Side-chain swaps in a nanobody against a Chloroflexota carrier domain

The surface covered by this nanobody combined stretches of helix with neighbouring loops, offering hydrophobic side chains, exposed backbone and a positively charged patch. It belonged to a carrier domain-containing protein from Chloroflexota. All structures and binding outcomes here were computed, not measured.

Target sequence: MTTLSTVDRNTVLALVIASLCDLYEQNGITAGDEPGEDTYLIGRRALLDSLGLVTLIVDLEQKIEEIFDVALTLANERAMSQKHSPFLTVGSLADYICALLNEQRHA

Starting nanobody sequence: EVQLVESGGGLVQPGGSLRLSCAASGFTFSDYDMGWFRQAPGQEREFVALIANVFGIADYEDSAKGRFTISRDNAKNTVYLQMNSLKPEDTGVYFCAAELRGLGGEILKEYWGQGTQVTVSS

The two are predicted to dock like this:
Amino acid sequence: MTTLSTVDRNTVLALVIASLCDLYEQNGITAGDEPGEDTYLIGRRALLDSLGLVTLIVDLEQKIEEIFDVALTLANERAMSQKHSPFLTVGSLADYICALLNEQRHA
Amino acid sequence: EVQLVESGGGLVQPGGSLRLSCAASGFTFSDYDMGWFRQAPGQEREFVALIANVFGIADYEDSAKGRFTISRDNAKNTVYLQMNSLKPEDTGVYFCAAELRGLGGEILKEYWGQGTQVTVSS
């Protein structure tokens, strides 16, 4: 079987942060601190609404396909059934994307 | 009119389990984030869990992680809180809340239930 290099987590993290910042800018949101791993994407501590989160996920799916040439569906049954959602923070989403990309490359 | 009616509270021993339900009416349930808050006597109401209106994304306060599971059934306009491994510090009145969130952290609309008592005691 072909062995591929592990996807760089920092590259994925930067992609998530960049997409989040673009959405903040498009919606006139001023974040107090720069987004980082602990930045919440949903819930009482998040600055996006539910439409904003959906938009972020769709945008990331598109960018991932462009950069990694892999068609991922981030909001799938695996993600939706988890007790601890991968969509909760920037860091958890980056980890989830890395896991999905690595699974695709090893399949 | 808008109603949130909690049920499922009661007296339980430490380590026990309870399942709370909150039946909602009078608003478009699927547009709202749904949550549970609790209040012990003499204390401020504190966040326990929230489930988003999209993707079923759940957020929990730290002490609830791994013990509580929030879920929702949009067809029944009902939100649930499964509470396992209950501790005396979980004692309080548990309130159901519905939140319509806007951008920038704004809450556009917020509705509250009457609460249901949960008592964890030997």

Numbering ran sequentially along each chain and followed no antibody scheme. The binder reached the target mainly through its CDR2 and CDR3 loops. Each mutant was made from, and compared with, the best design so far, called the baseline.

The first mutant changed binder leucine 103 to arginine. This CDR3 leucine had rested against target Asn27, Ile29, Leu48 and Asp49. Against the baseline, the mutant lost on predicted affinity. It could not be placed reliably on the target, perhaps because a charged group suited this partly hydrophobic patch poorly.

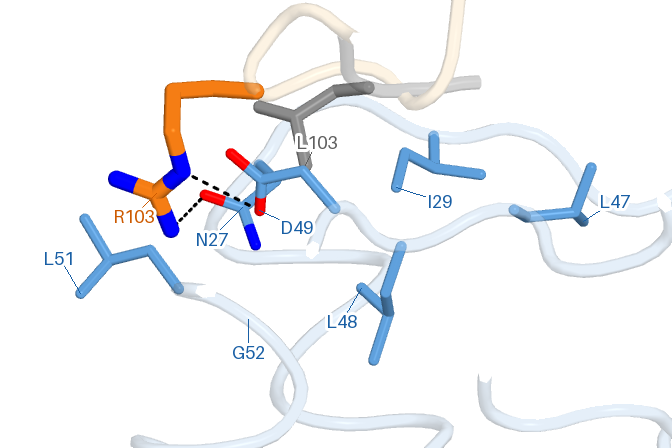
Leucine 103 to arginine near target Asn27, Ile29, Leu48 and Asp49, with the old side chain gray, the new one orange and target residues blue. In every panel, a dashed line is a polar contact in that particular model; the text counts only contacts that most of the models share.

A double swap took binder isoleucine 57 to methionine and leucine 103 to phenylalanine. The isoleucine, in CDR2, had touched target Ile42, Ser85 and Phe87, and the leucine the patch around target Leu48. The computed verdict was that binding worsened. No dependable pose emerged, and neither swap could be blamed alone.

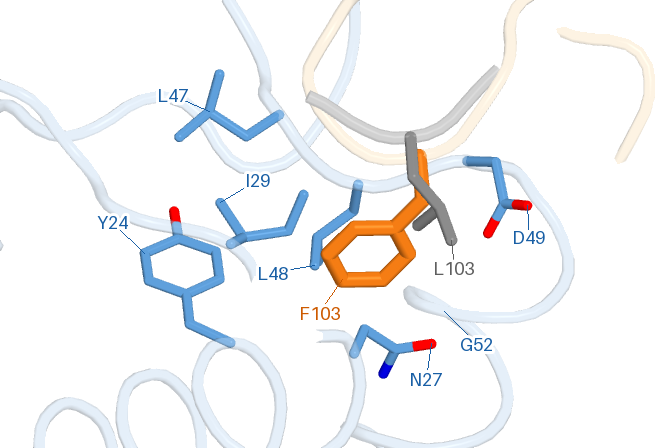
Leucine 103 to phenylalanine near target Tyr24, Asn27, Ile29 and Leu48.

Binder valine 54 to histidine replaced a CDR2 residue lying against the target's helical Ser50 and Val54. Per the model, the swap probably impaired recognition. The new contacts were uncertain, but a larger, polar ring may have fitted badly against the helix.

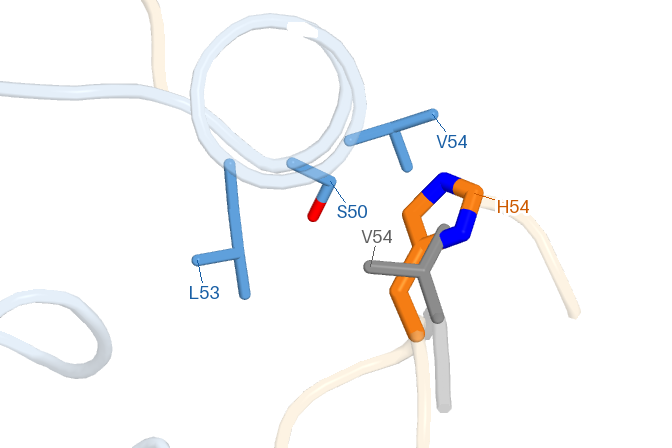
Binder valine 54 to histidine near target Ser50, Leu53 and Val54.

Binder aspartate 59 to leucine altered a CDR2 residue that formed a salt bridge with target Arg45 and touched target Leu88. With this swap, the complex was expected to form less readily. Its geometry was unresolved, though leucine could not have preserved the charge pairing, a likely cost.

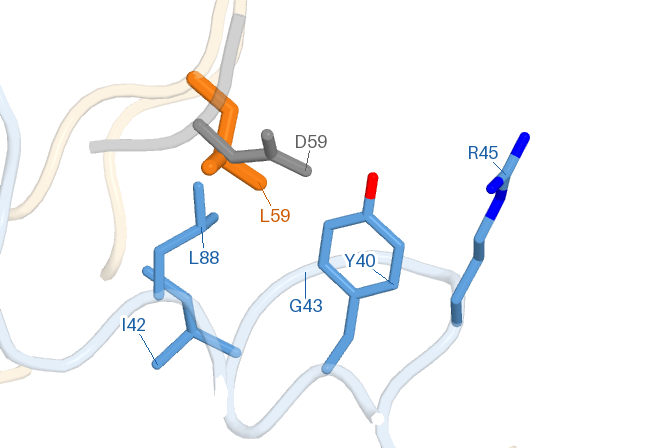
Aspartate 59 to leucine near target Arg45 and Leu88.

Binder alanine 52 to tryptophan enlarged a CDR2 side chain that sat against target Ile42. The mutant's predicted affinity came out behind the baseline's. There was no trustworthy pose to inspect, but the indole ring plausibly needed more room than the site offered.

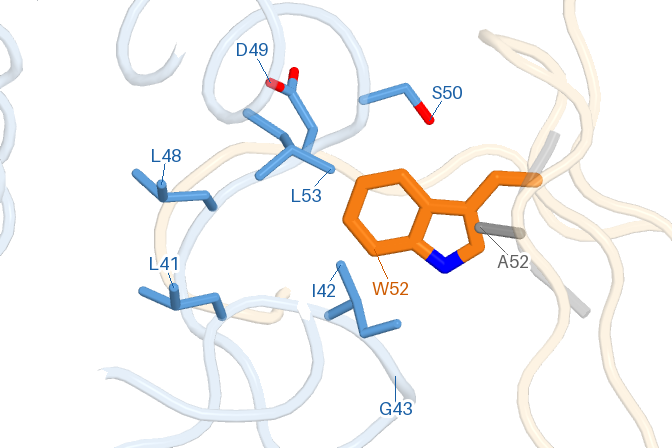
Alanine 52 to tryptophan near target Ile42, Leu48 and Leu53.

Binder glycine 102 to tryptophan added a ring where CDR3 had only grazed target Leu47 and Asp49. Here, modelled binding got worse. The binder's placement became uncertain, and such faint original contacts did not explain why; the loop may have needed glycine's flexibility.

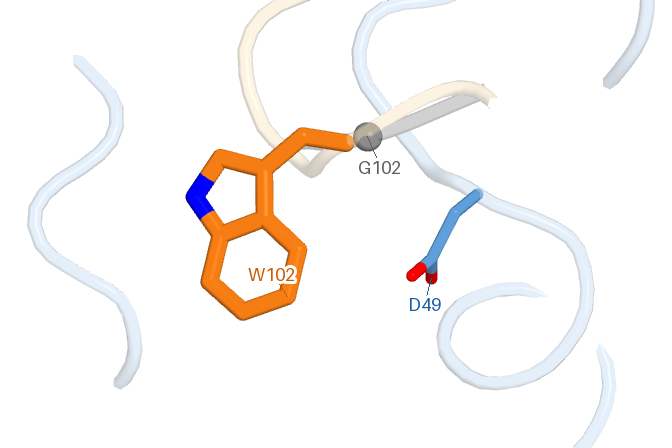
Glycine 102 to tryptophan near target Asp49.

Binder alanine 52 to glycine removed the methyl group beside target Ile42. The mutant lost to the baseline on predicted affinity and gave no reliable pose. Together with the tryptophan result, this suggested a close fit, with alanine filling a small space without crowding it.

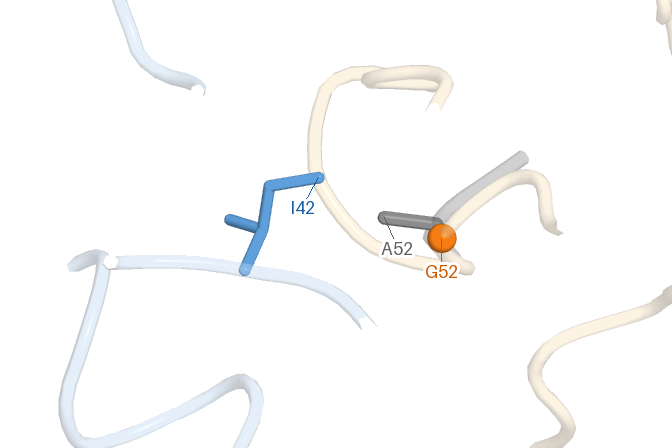
Alanine 52 to glycine near target Ile42.

Binder isoleucine 57 to glutamine put an amide where a hydrocarbon had met target Ile42, Ser85 and Phe87. The computed verdict was greatly improved binding, and this mutant became the baseline. Gln57 kept those contacts and hydrogen-bonded to the backbone of target Ala79 and Phe87, which probably explained much of the gain. Elsewhere, the backbone of binder Ala58 bonded to target Ser85. Binder Glu99 settled against target Arg44, while binder Phe47 and Arg101 drew away from it, the latter gaining a bond to the backbone of target Leu48.

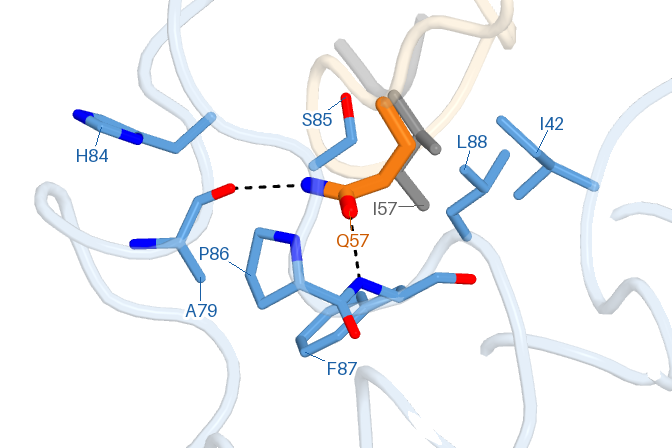
Binder isoleucine 57 to glutamine near target Ile42, Ala79, Ser85 and Phe87.

Binder arginine 101 to asparagine shortened a CDR3 residue that lay against target Gly43 and hydrogen-bonded to the target backbone at Gly43, Ala46 and Leu48. Per the model, this probably enhanced recognition, and Asn101 joined Gln57 in the baseline. The asparagine only brushed target Gly43, Arg44 and Asp49, so its contacts did not explain the gain. Removing a positive charge near target Arg44 may have eased repulsion.

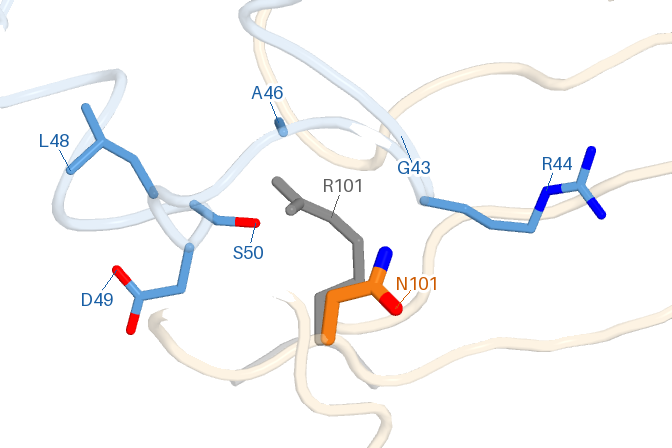
Arginine 101 to asparagine near target Gly43, Arg44 and Asp49.

Binder isoleucine 51 to leucine reshaped a CDR2 residue with no consistent target contact. The complex was expected to form about as readily as before, and the baseline stood. Leu51 reached target Gln82 while binder Leu50 lost touch with target Gly43, possibly an even trade.

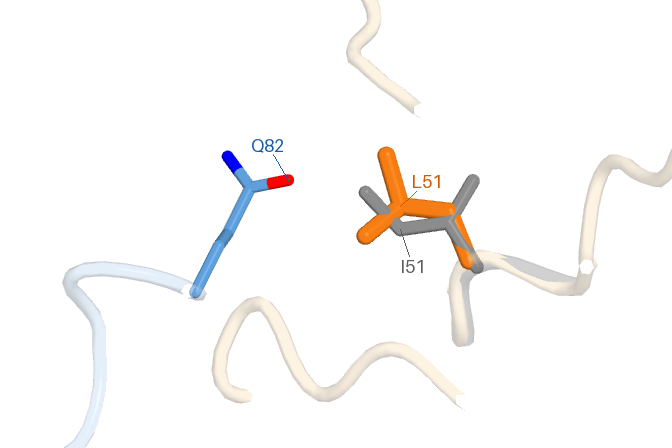
Isoleucine 51 to leucine near target Gln82.

Binder asparagine 53 to threonine was paired with glycine 56 to asparagine, both in CDR2. Asn53 had hydrogen-bonded to target Ser50, while Gly56 had skimmed target Ser85. Predicted affinity came out behind the baseline's. Thr53 made only faint contact with target Ser50, as did Asn56 with target Met80. The missing hydrogen bond was a plausible cause, although this mutant could not separate the swaps.

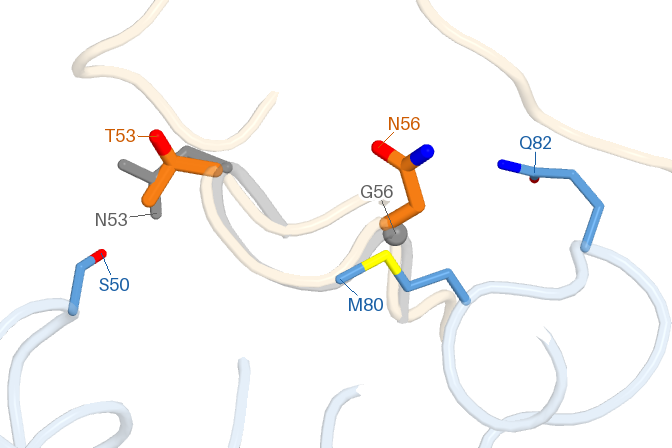
Asparagine 53 to threonine and glycine 56 to asparagine near target Ser50, Met80 and Gln82.

Binder glutamine 57 to tryptophan replaced the side chain that touched target Ile42, Ser85 and Phe87 and bonded to the Phe87 backbone. In this case, modelled binding got much worse. Trp57 pressed against target Ile42, Leu53, Ile57, Met80 and Phe87, but the backbone bond vanished. So did the bond from binder Ala58 to target Ser85 and the contact of binder Phe55 with target Phe87. Broader hydrophobic contact apparently could not replace well-placed polar bonds.

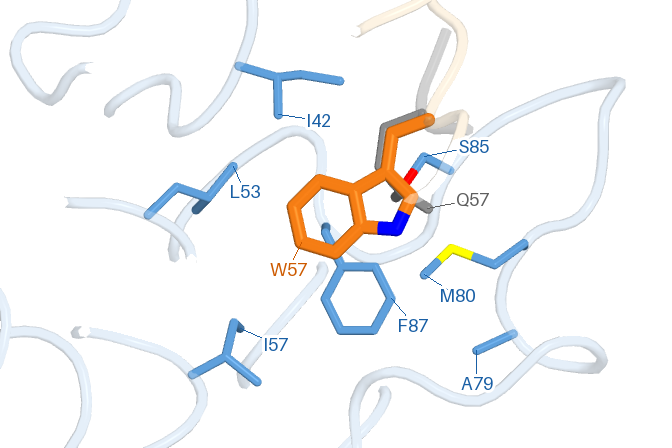
Glutamine 57 to tryptophan near target Ile42, Leu53, Met80 and Phe87.

Binder phenylalanine 55 to leucine came with glycine 104 to aspartate. The CDR2 ring had nestled among target Leu53, Val54, Ile57, Ala75 and Phe87, and the CDR3 glycine had bonded backbone to backbone with target Leu47. Against the baseline, the mutant lost heavily on predicted affinity. No reliable pose remained. Poorer filling of the hydrophobic patch, a strained CDR3 or both could have been responsible.

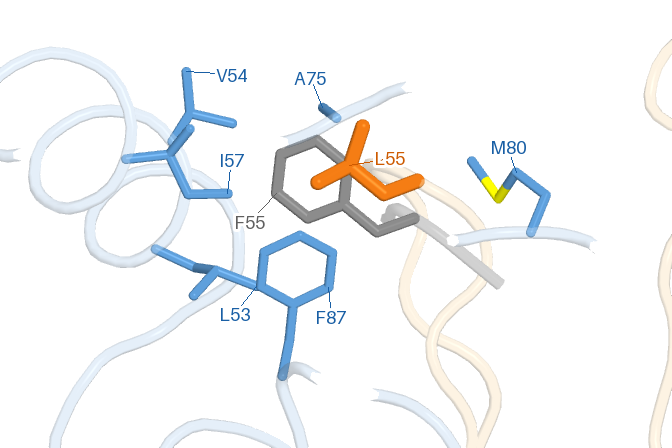
Phenylalanine 55 to leucine near target Leu53, Val54, Ile57, Ala75 and Phe87.

Binder glycine 105 to valine added a branched side chain where CDR3 had lightly touched target Ala46 and Leu47. The computed verdict was that binding worsened sharply. The complex could not be modelled with confidence. Valine may have crowded the target loop or resisted a backbone shape open to glycine.

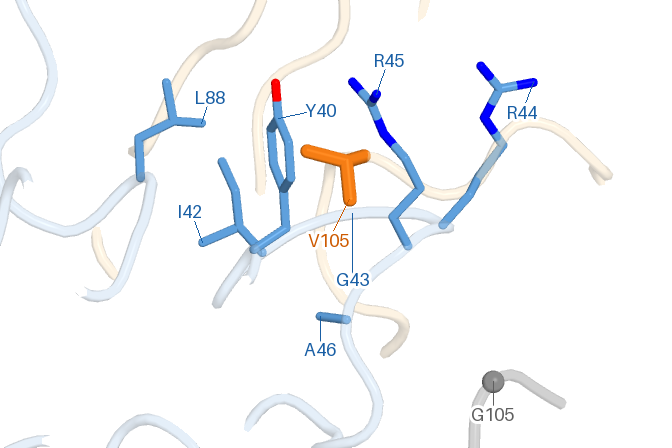
Glycine 105 to valine, laid onto the earlier design's pose, near target Gly43, Arg44, Arg45 and Ala46.

Binder isoleucine 51 to leucine was then combined with glycine 56 to asparagine. The isoleucine had lacked a steady partner, and the glycine had just reached target Ser85. Per the model, the pair probably enhanced recognition, and both entered the baseline. Asn56 lay against target Met80 and Gln82, hydrogen-bonding to the Met80 backbone and to Gln82, which Leu51 merely grazed. Binder Phe37 and Leu50 lost contact with target Arg44 and Gly43, respectively. Since Leu51 alone had tied, Asn56 likely supplied the gain, though it may have needed Leu51 present.

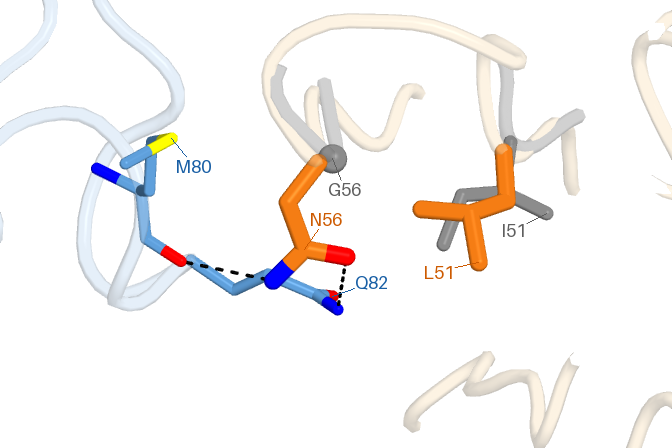
Glycine 56 to asparagine and isoleucine 51 to leucine near target Met80 and Gln82.

Binder valine 54 to isoleucine accompanied asparagine 56 to glycine. The valine had touched target Ser50 and Val54, and the asparagine had bonded to target Met80 and Gln82. The complex was expected to form far less readily. Ile54 touched only target Val54, and Gly56 scarcely reached target Met80 and Ser85. Binder Phe37 replaced binder Ile107 against target Arg44. Losing the Asn56 bonds probably mattered, but the bulkier isoleucine could have contributed.

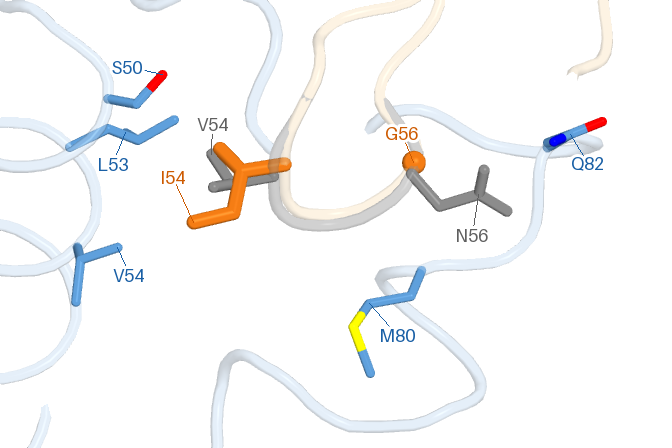
Binder valine 54 to isoleucine and asparagine 56 to glycine near target Ser50, Val54, Met80 and Gln82.

Binder asparagine 101 to tyrosine enlarged a residue in slight contact with target Gly43, Arg44 and Asp49. Predicted affinity came out about even, so the baseline kept Asn101. Tyr101 leaned on target Gly43 and Arg44, and binder Phe37 again took over from Ile107 beside that arginine. The tie between such different neutral residues suggested that charge mattered more here than size.

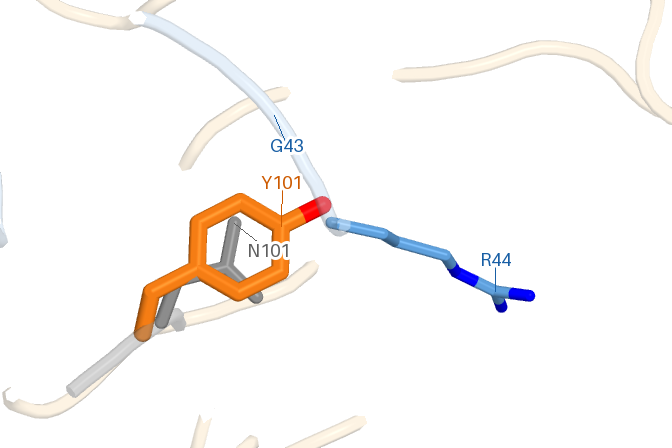
Asparagine 101 to tyrosine near target Gly43 and Arg44.

The best design overall carried isoleucine 51 to leucine, glycine 56 to asparagine, isoleucine 57 to glutamine and arginine 101 to asparagine. Its predicted binding was far better than the starting nanobody's, and its interface was modelled with confidence.

Final nanobody sequence: EVQLVESGGGLVQPGGSLRLSCAASGFTFSDYDMGWFRQAPGQEREFVALLANVFNQADYEDSAKGRFTISRDNAKNTVYLQMNSLKPEDTGVYFCAAELNGLGGEILKEYWGQGTQVTVSS

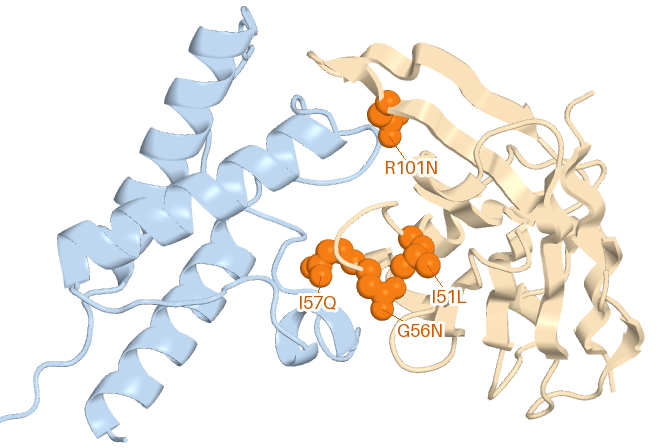
The whole final complex, with the target pale blue, the binder pale orange and side chains that differ from the start as orange spheres.

The predictions favored a binder whose CDR2 combined snug hydrophobic contact with amides able to reach the target's backbone. Binder Gln57 was the clearest case, bonding to target Ala79 and Phe87, followed by Asn56, in the company of Leu51, at target Met80 and Gln82. Around them, the favored binder kept a small Ala52 against target Ile42 and a compact Val54 against the helix. It also kept Asn53 bonded to target Ser50 and an aromatic Phe55 in the hydrophobic patch, although neither was swapped alone.

Elsewhere, the predictions favored an acidic binder Asp59 opposite target Arg45, an aliphatic Leu103 and a neutral residue at binder position 101 near target Arg44. Binder Glu99 and Glu110, neither of them varied, formed salt bridges with that arginine. The results argued against bulk at binder positions 52 and 57, positive charge at 101 or 103, and large or branched replacements for the CDR3 glycines at 102 and 105, however little those glycines touched the target.